Mutations in a nanobody modelled against a Sphingomonadales ABM domain-containing protein

The nanobody covered a mostly helical surface of an ABM domain-containing protein from Sphingomonadales, together with neighbouring strands and loops, where hydrophobic side chains lay among charged ones. All structures and effects described here came from computation rather than experiment.

Target sequence: MQNLVFVRFFPKEGAFDRVKAILETMVENTRTEPGCLVYDLYEVKDPEGNGGVLGLVEQYRDDAALLAHREYQYYKDYRATIMDYLRAPIEVNLLNPIDVR

Starting nanobody: QVQLQESGGGLVQAGGSLRLSCAKSGRTSGIYIDGWFRQAPGKEREFVAAIRWSSGTTNYADSVKGRFTILRDKGMNTAYLQMNSLEPEDTAVYYCAAIIYDPERNDLHDFWGQGTQVTVSS

Computed backbone of the complex, before any changes:
């Protein structure tokens, strides 16, 4: 059973590029995991085009792959480091597919 | 916080069975995934089994398929690992783990037990 997650990050004023750099490293590392199907980084914009929020779309082969992802040292390091640059907690949304290709 | 407590480990003859339990206490709403891992001496910790709390959907490492069964009891907030047809190669410290969703923070948190020894004699 695939595991689908959408995550948002809310950088502090002046911290967008720092948060983006941390997440770019996570993209590189996570894509090497055998159980990672998707790990894609986005800027999230409102309808008026205002950005400043980063998003990850994540997909893992199964729940075992999600568990493995969360055990890597680089995962633990990123969660500890990134919190210093955020104005709000990381938002994790668990997705249940209804109509996906 | 959530605390995980393993029980049920011990010494068993090859071909025998054991059932491990992982009881959760504390703030236990939002259980998402329960898992079991094991670590033999001199080896890396390896995945054994996982169960999606809501659906009961399971995953197993190839080395234990057909011999081990992960179960959950929602009323007891407890996950189990039924281990049948045990082999000496199953000797390890077994750890339970849980991913729990925290709706106040809209985030996932990981919790681990202390481990329980399983020893399979030939």
């Amino acid at each position: 059973m695939q595991n689908l997650v959408f995550v948002r990050f809310f950088p502090k004023e002046g911290a967008f590029d720092r948060v983006k750099a941390i997440l770019e490293t996570m993209v590189e590392n996570t894509r090497t995991e055998p159980g990672c199907l998707v790990y894609d980084l986005y800027e999230v914009k409102d309808p008026e085009g205002n950005g400043g929020v980063l998003g990850l779309v994540e997909q893992y082969r199964d729940d075992a792959a999600l568990l493995a992802h969360r055990e890597y040292q680089y995962y633990k390091d990123y969660r500890a480091t990134i919190m210093d640059y955020l104005r709000a907690p990381i938002e994790v949304n668990l997705l249940n597919p209804i109509d996906v290709r | 916080q959530v605390q995980l407590q393993e029980s049920g480990g011990g010494l068993v003859q090859a071909g025998g069975s054991l059932r491990l339990s992982c009881a959760k206490s504390g703030r236990t709403s939002g259980i998402y995934i329960d898992g079991w891992f094991r670590q033999a001496p001199g080896k890396e910790r390896e995945f054994v089994a996982a169960i999606r709390w809501s659906s009961g959907t399971t995953n197993y490492a190839d080395s234990v398929k057909g011999r081990f069964t992960i179960l959950r009891d929602k009323g007891m907030n407890t996950a189990y690992l039924q281990m049948n047809s045990l082999e000496p190669e199953d000797t390890a410290v077994y750890y339970c783990a849980a991913i729990i969703y925290d709706p106040e923070r809209n985030d996932l948190h990981d919790f681990w037990g202390q481990g329980t020894q399983v020893t399979v004699s030939s």

Numbering is sequential along each chain, rather than by an antibody scheme. All mutations were in the nanobody, and each candidate was compared with the parent sequence, the best design up to that point.

The first candidate, with isoleucine in place of Tyr32 in CDR1 and lysines in place of Arg105 and Asn106 in CDR3, left predicted binding about the same. Lys106 formed a salt bridge with target Glu91, while Ile32 gave up tyrosine's hydrogen bond to target Asn3 and most of its packing on target Leu94. Gains and losses may have cancelled, and the parent stayed.

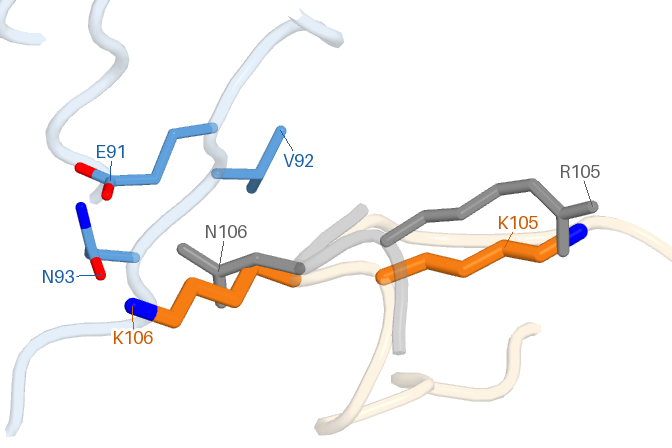
Lysines at 105 and 106 near target Glu91, Val92 and Asn93, with old side chains gray, new ones orange and target residues blue. These views use one predicted model apiece and draw its polar contacts as dashes; some don't hold up in repeat predictions, and the text doesn't count them.

Leucine in place of Ile33 (CDR1) and phenylalanine in place of Tyr101 (CDR3) gave a much poorer predicted binder. Leu33 kept contact with target Asp63 but not target Leu67, and Phe101 lost a faint contact with target Val92. Framework Trp112 also lost its hydrogen bond to target Glu71. These modest changes did not readily explain so large a drop.

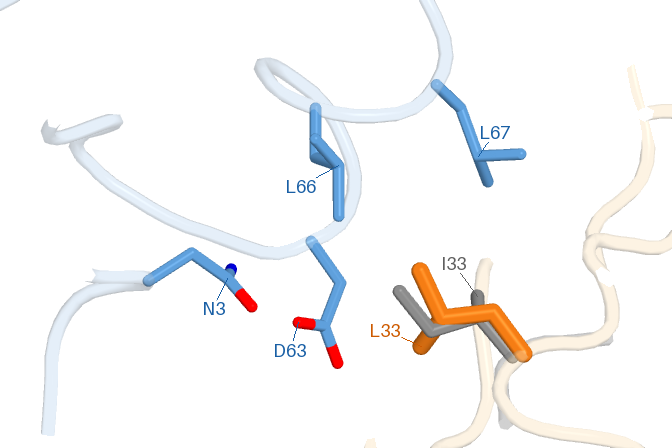
Leucine at 33 near target Asp63, Leu66 and Leu67.

Aspartate in place of Ser55 (CDR2) and lysine in place of Asn106 were predicted to stabilize the complex, and this became the parent sequence. Asp55 made no lasting contact. Lys106 kept the backbone hydrogen bond with target Val92 and again paired its positive charge with target Glu91, a plausible benefit, although neither mutation was tested alone.

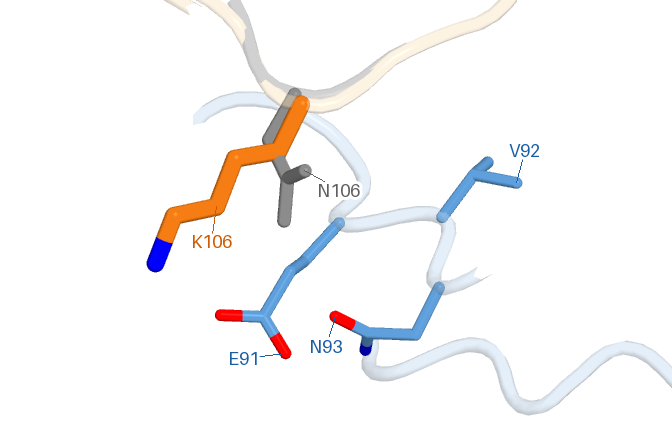
Lysine at 106 beside target Glu91, Val92 and Asn93.

A candidate with leucine in place of Ile33 and asparagine in place of Thr57 (CDR2) was predicted to bind much like its parent, which was retained. Leu33 again lost target Leu67, and Asn57 only grazed target Met1 and Asp63. New framework packing, of Phe37 on target Ala68 and Arg45 on target Glu71, may have compensated.

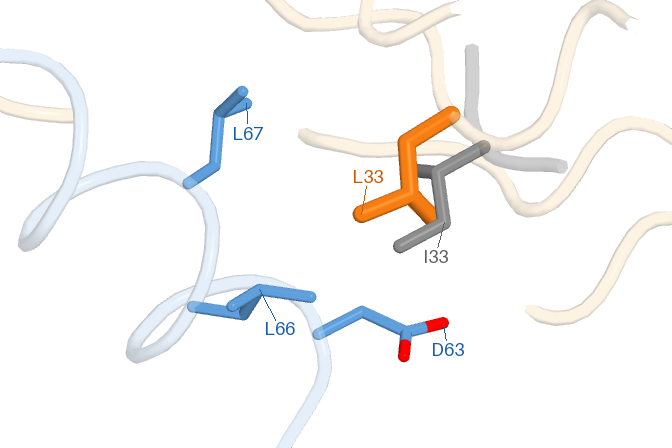
Leucine at 33 with target Asp63, Leu66 and Leu67.

Leucine in place of Ile33, with phenylalanines in place of Ile100 and Pro103 in CDR3, was predicted to destabilize the complex. Neither ring found a steady contact, and the interface changed as in the preceding candidate. The contacts left the decline unexplained, though an effect on loop shape was possible.

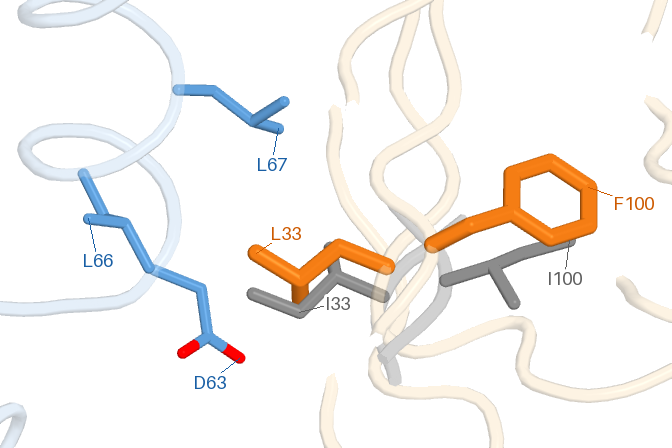
Leucine at 33 and phenylalanine at 100, with target Asp63, Leu66 and Leu67.

Combining leucine in place of Ile33, phenylalanine in place of Tyr101 and aspartate in place of Arg105 produced a better predicted binder, and all three were carried forward. Leu33 traded target Leu67 for Leu66, while Phe101 remained marginal. Asp105 settled against target Pro89, which arginine had only brushed, and nearby Asp107 gained packing on target Ile90. A shorter side chain at 105 may have seated the loop more closely, since the other two mutations had fared badly as a pair, albeit in an earlier parent.

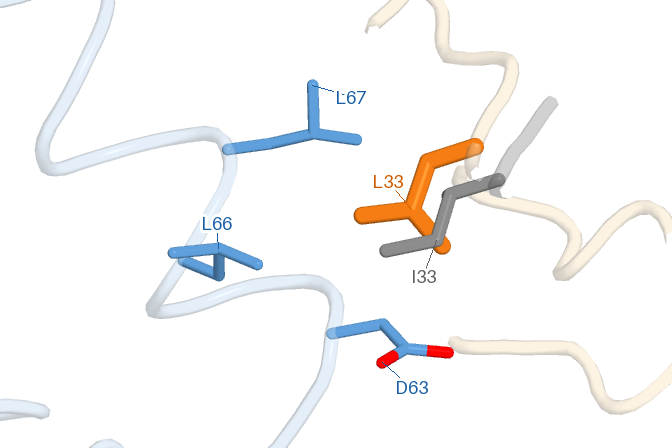
Leucine at 33 alongside target Asp63, Leu66 and Leu67.

Predicted stability was essentially unchanged by asparagine in place of Thr57 and phenylalanine in place of Ile100, so neither was kept. Asn57 lay at the fringe of target Met1 and Asp63, and position 100 made no steady contact with either side chain.

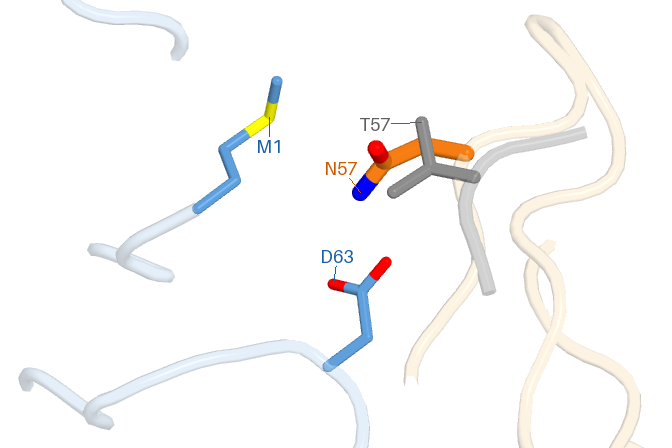
Asparagine at 57 near target Met1 and Asp63.

With phenylalanine in place of Thr57 and isoleucine in place of Asn59, both in CDR2, the complex was predicted to be strongly destabilized. Phe57 reached target Met1, and Ile59 retained contact with target Asp62 and Ala64, but CDR3 lost packing on target Arg70 and Ile90. A nonpolar group may have suited the acidic Asp62 poorly, or the added bulk may have shifted the nanobody.

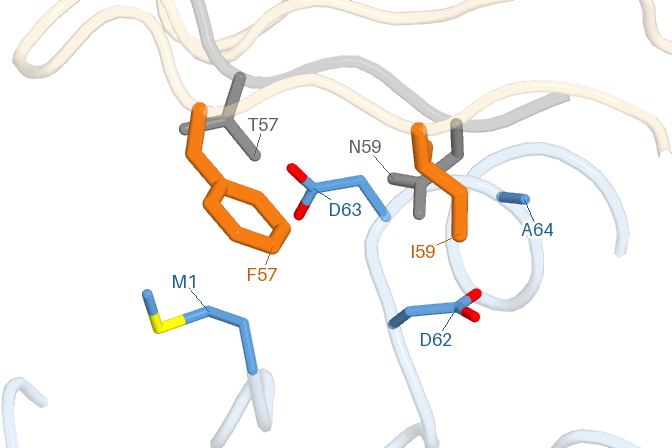
Phenylalanine at 57 and isoleucine at 59, with target Met1, Asp62, Asp63 and Ala64.

Histidine in place of Tyr32 and phenylalanine in place of Leu33 made a far poorer predicted binder. His32 hydrogen-bonded to target Asn3, and Phe33 reached target Leu67, but both lost target Leu66. Framework packing on target Glu71 disappeared, and the nanobody's Asp110 came close to that like charge, suggesting that the altered CDR1 had displaced the interface.

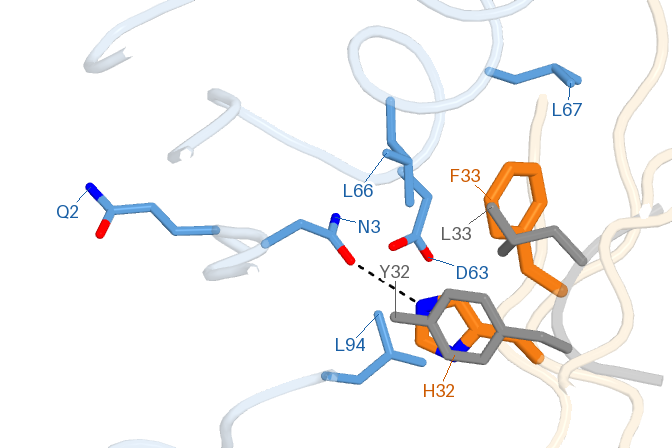
Histidine at 32 and phenylalanine at 33, with target Asn3, Asp63, Leu66, Leu67 and Leu94.

Marked destabilization was predicted for glutamine in place of Thr58 (CDR2) and phenylalanine in place of Leu108 (CDR3). Position 58 stayed out of contact. Phe108 still packed on target Val92 and Leu94, but Lys106 lost its backbone hydrogen bond with target Val92, and Asp105 left target Pro89. The larger ring may have pried the loop away from the strand.

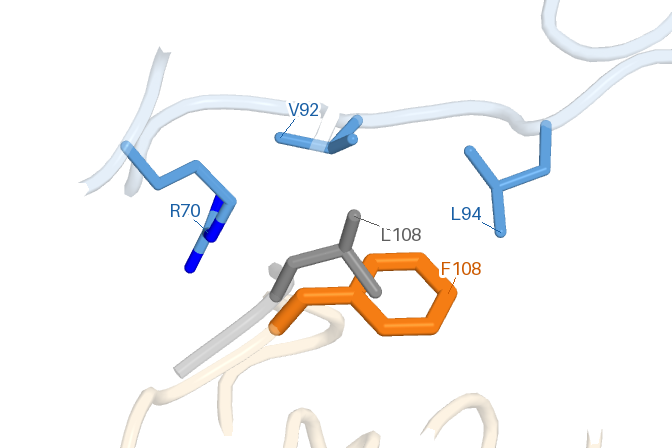
Phenylalanine at 108 among target Arg70, Val92 and Leu94.

Isoleucines in place of Leu33 and Thr57 made no appreciable difference to predicted binding, and the parent stood. Ile57 packed on target Met1, while contact with target Leu66 passed from position 33 to Ile99 in CDR3. Reaching Met1 appeared to offer little.

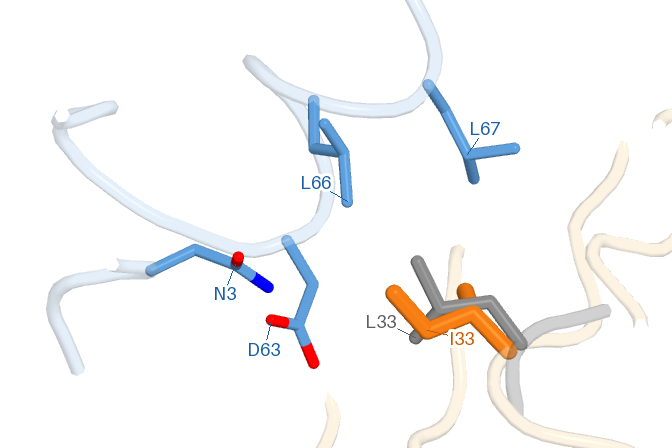
Isoleucine at 33 near target Asp63, Leu66 and Leu67.

Threonine in place of Ile31 (CDR1) and asparagine in place of Thr57 yielded a better predicted binder, which became the parent sequence. Thr31, like the isoleucine, made no steady contact, and Asn57 only skimmed target Asp63. The contacts did not account for the gain, and Asn57 had already appeared in two neutral candidates.

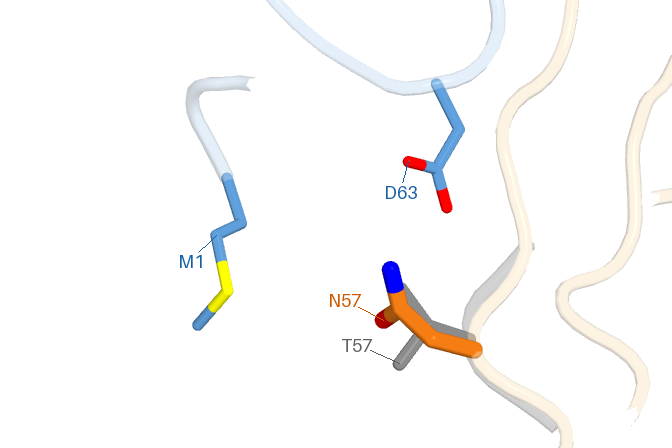
Asparagine at 57 beside target Met1 and Asp63.

Arginine in place of Tyr32, glycine in place of Asp107 and glutamate in place of Asp110 together gave a much poorer predicted binder. No reliable binding geometry emerged. In the parent, Tyr32 had engaged target Asn3, Leu66 and Leu94, while Asp107 and Asp110 formed salt bridges with target Arg79 and Arg70, respectively. Glycine could not supply the first bridge, but the individual effects were inseparable.

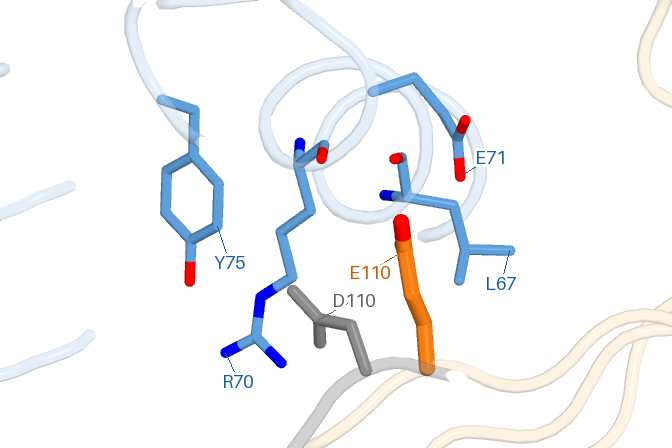
Glutamate at 110, with target Leu67, Arg70, Glu71 and Tyr75.

Isoleucine in place of Leu33 and tyrosine in place of Lys106 were predicted to destabilize the complex. Ile33 still touched target Asp63, and Tyr106 kept the backbone hydrogen bond while adding packing on target Glu91 and Val92. Losing a positive charge near Glu91 might have mattered, although Lys106 formed no salt bridge in this parent.

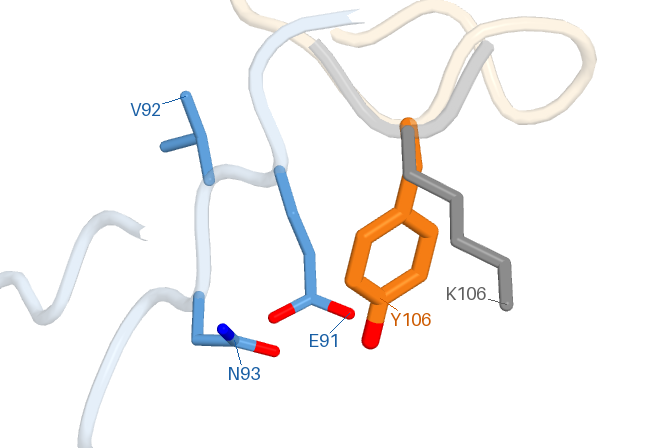
Tyrosine at 106 beside target Glu91, Val92 and Asn93.

The candidate carrying aspartate in place of Asn59 and phenylalanine in place of Asp110 was a substantially poorer predicted binder. Asp59 gained a hydrogen bond to the backbone of target Asp63 but brought a negative charge close to that residue and target Asp62. Phe110 packed on target Leu67 and Arg70 at the cost of the salt bridge to Arg70. Either electrostatic change could have outweighed the new contacts.

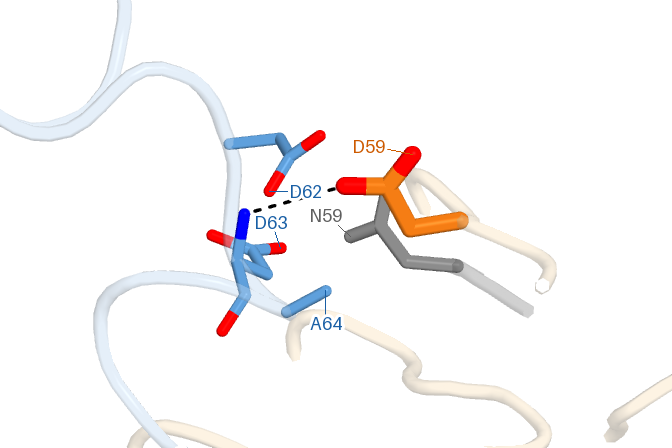
Aspartate at 59 near target Asp62, Asp63 and Ala64.

Isoleucine in place of Tyr32, arginine in place of Lys106 and lysine in place of Asp107 were predicted to destabilize the complex severely. The model could not place the nanobody with confidence. Because Ile32 had been tolerated in the first candidate and arginine preserved the charge at 106, the likeliest cause was the charge reversal at 107, whose partner had been target Arg79.

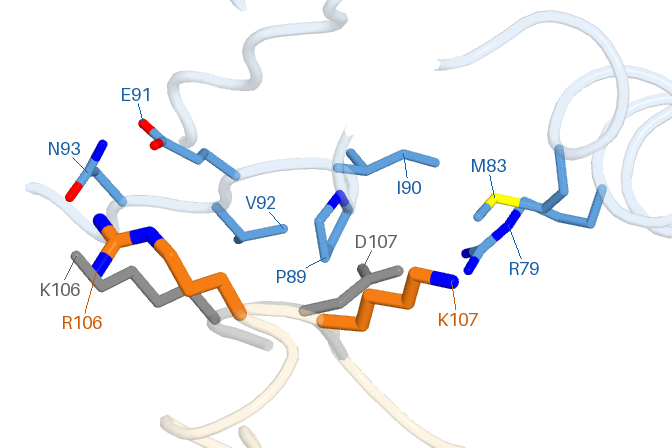
Arginine at 106 and lysine at 107, with target Arg79, Ile90, Glu91 and Val92.

Isoleucine in place of Leu33 and tyrosine in place of Pro103 gave a better predicted binder and were both adopted. Ile33, the original residue, kept contact with target Asp63, and Ile99 gained packing on target Leu66. Those changes had also accompanied neutral and poorer candidates, and Tyr103 made no steady contact, so the source of the gain remained unclear.

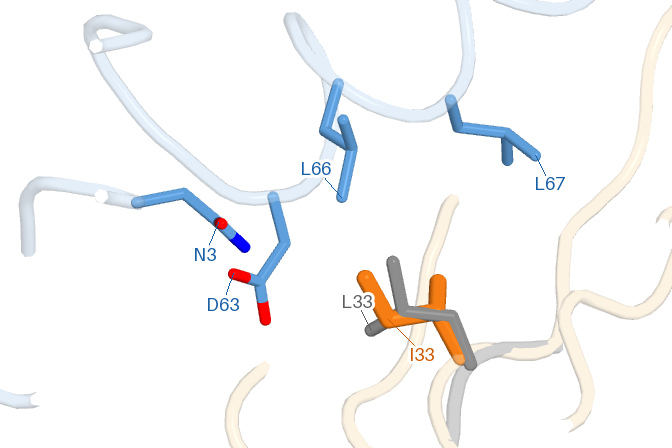
Isoleucine at 33 with target Asp63, Leu66 and Leu67.

This candidate was the best overall and a far better predicted binder than the start, with a confidently modelled interface. It differed from the start by Thr31, Asp55, Asn57, Phe101, Tyr103, Asp105 and Lys106.

Final nanobody: QVQLQESGGGLVQAGGSLRLSCAKSGRTSGTYIDGWFRQAPGKEREFVAAIRWSDGNTNYADSVKGRFTILRDKGMNTAYLQMNSLEPEDTAVYYCAAIIFDYEDKDLHDFWGQGTQVTVSS

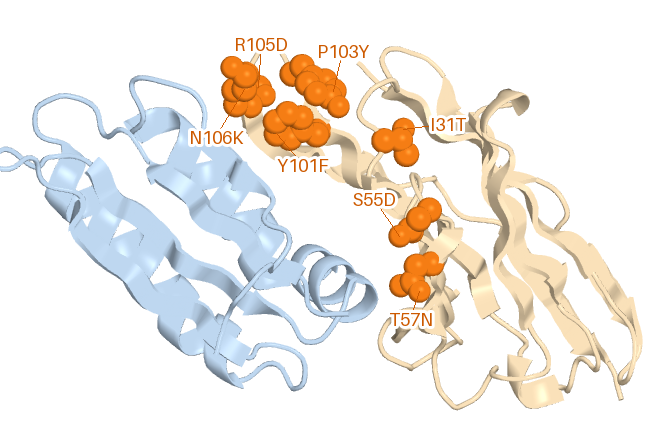
The final complex, with the target pale blue, the nanobody pale orange and side chains that differ from the start as orange spheres.

Although every candidate combined mutations, the predictions favored a consistent arrangement. In CDR3, Asp107 and Asp110 paired with target Arg79 and Arg70, aliphatic Ile99 covered target Leu66 and Leu67, and Leu108 covered target Val92 and Leu94. Short Asp105 lay on target Pro89, and position 106, favored as lysine, made a backbone hydrogen bond to target Val92. Elsewhere, Tyr32 met target Asn3 and Leu94, isoleucine or leucine served at 33, and positive Arg52 and neutral, polar Asn59 faced target Asp63 and Asp62. Framework Phe37, Arg45, Phe47 and Trp112 covered the helix bearing target Ala64, Leu67 and Glu71.

The predictions disfavored candidates that removed the negative charge at 107 or 110, put an acidic or hydrophobic residue at 59, or placed an aromatic ring at 33, 106 or 108. Added packing did not make up for a lost charge pair or a displaced CDR3 loop.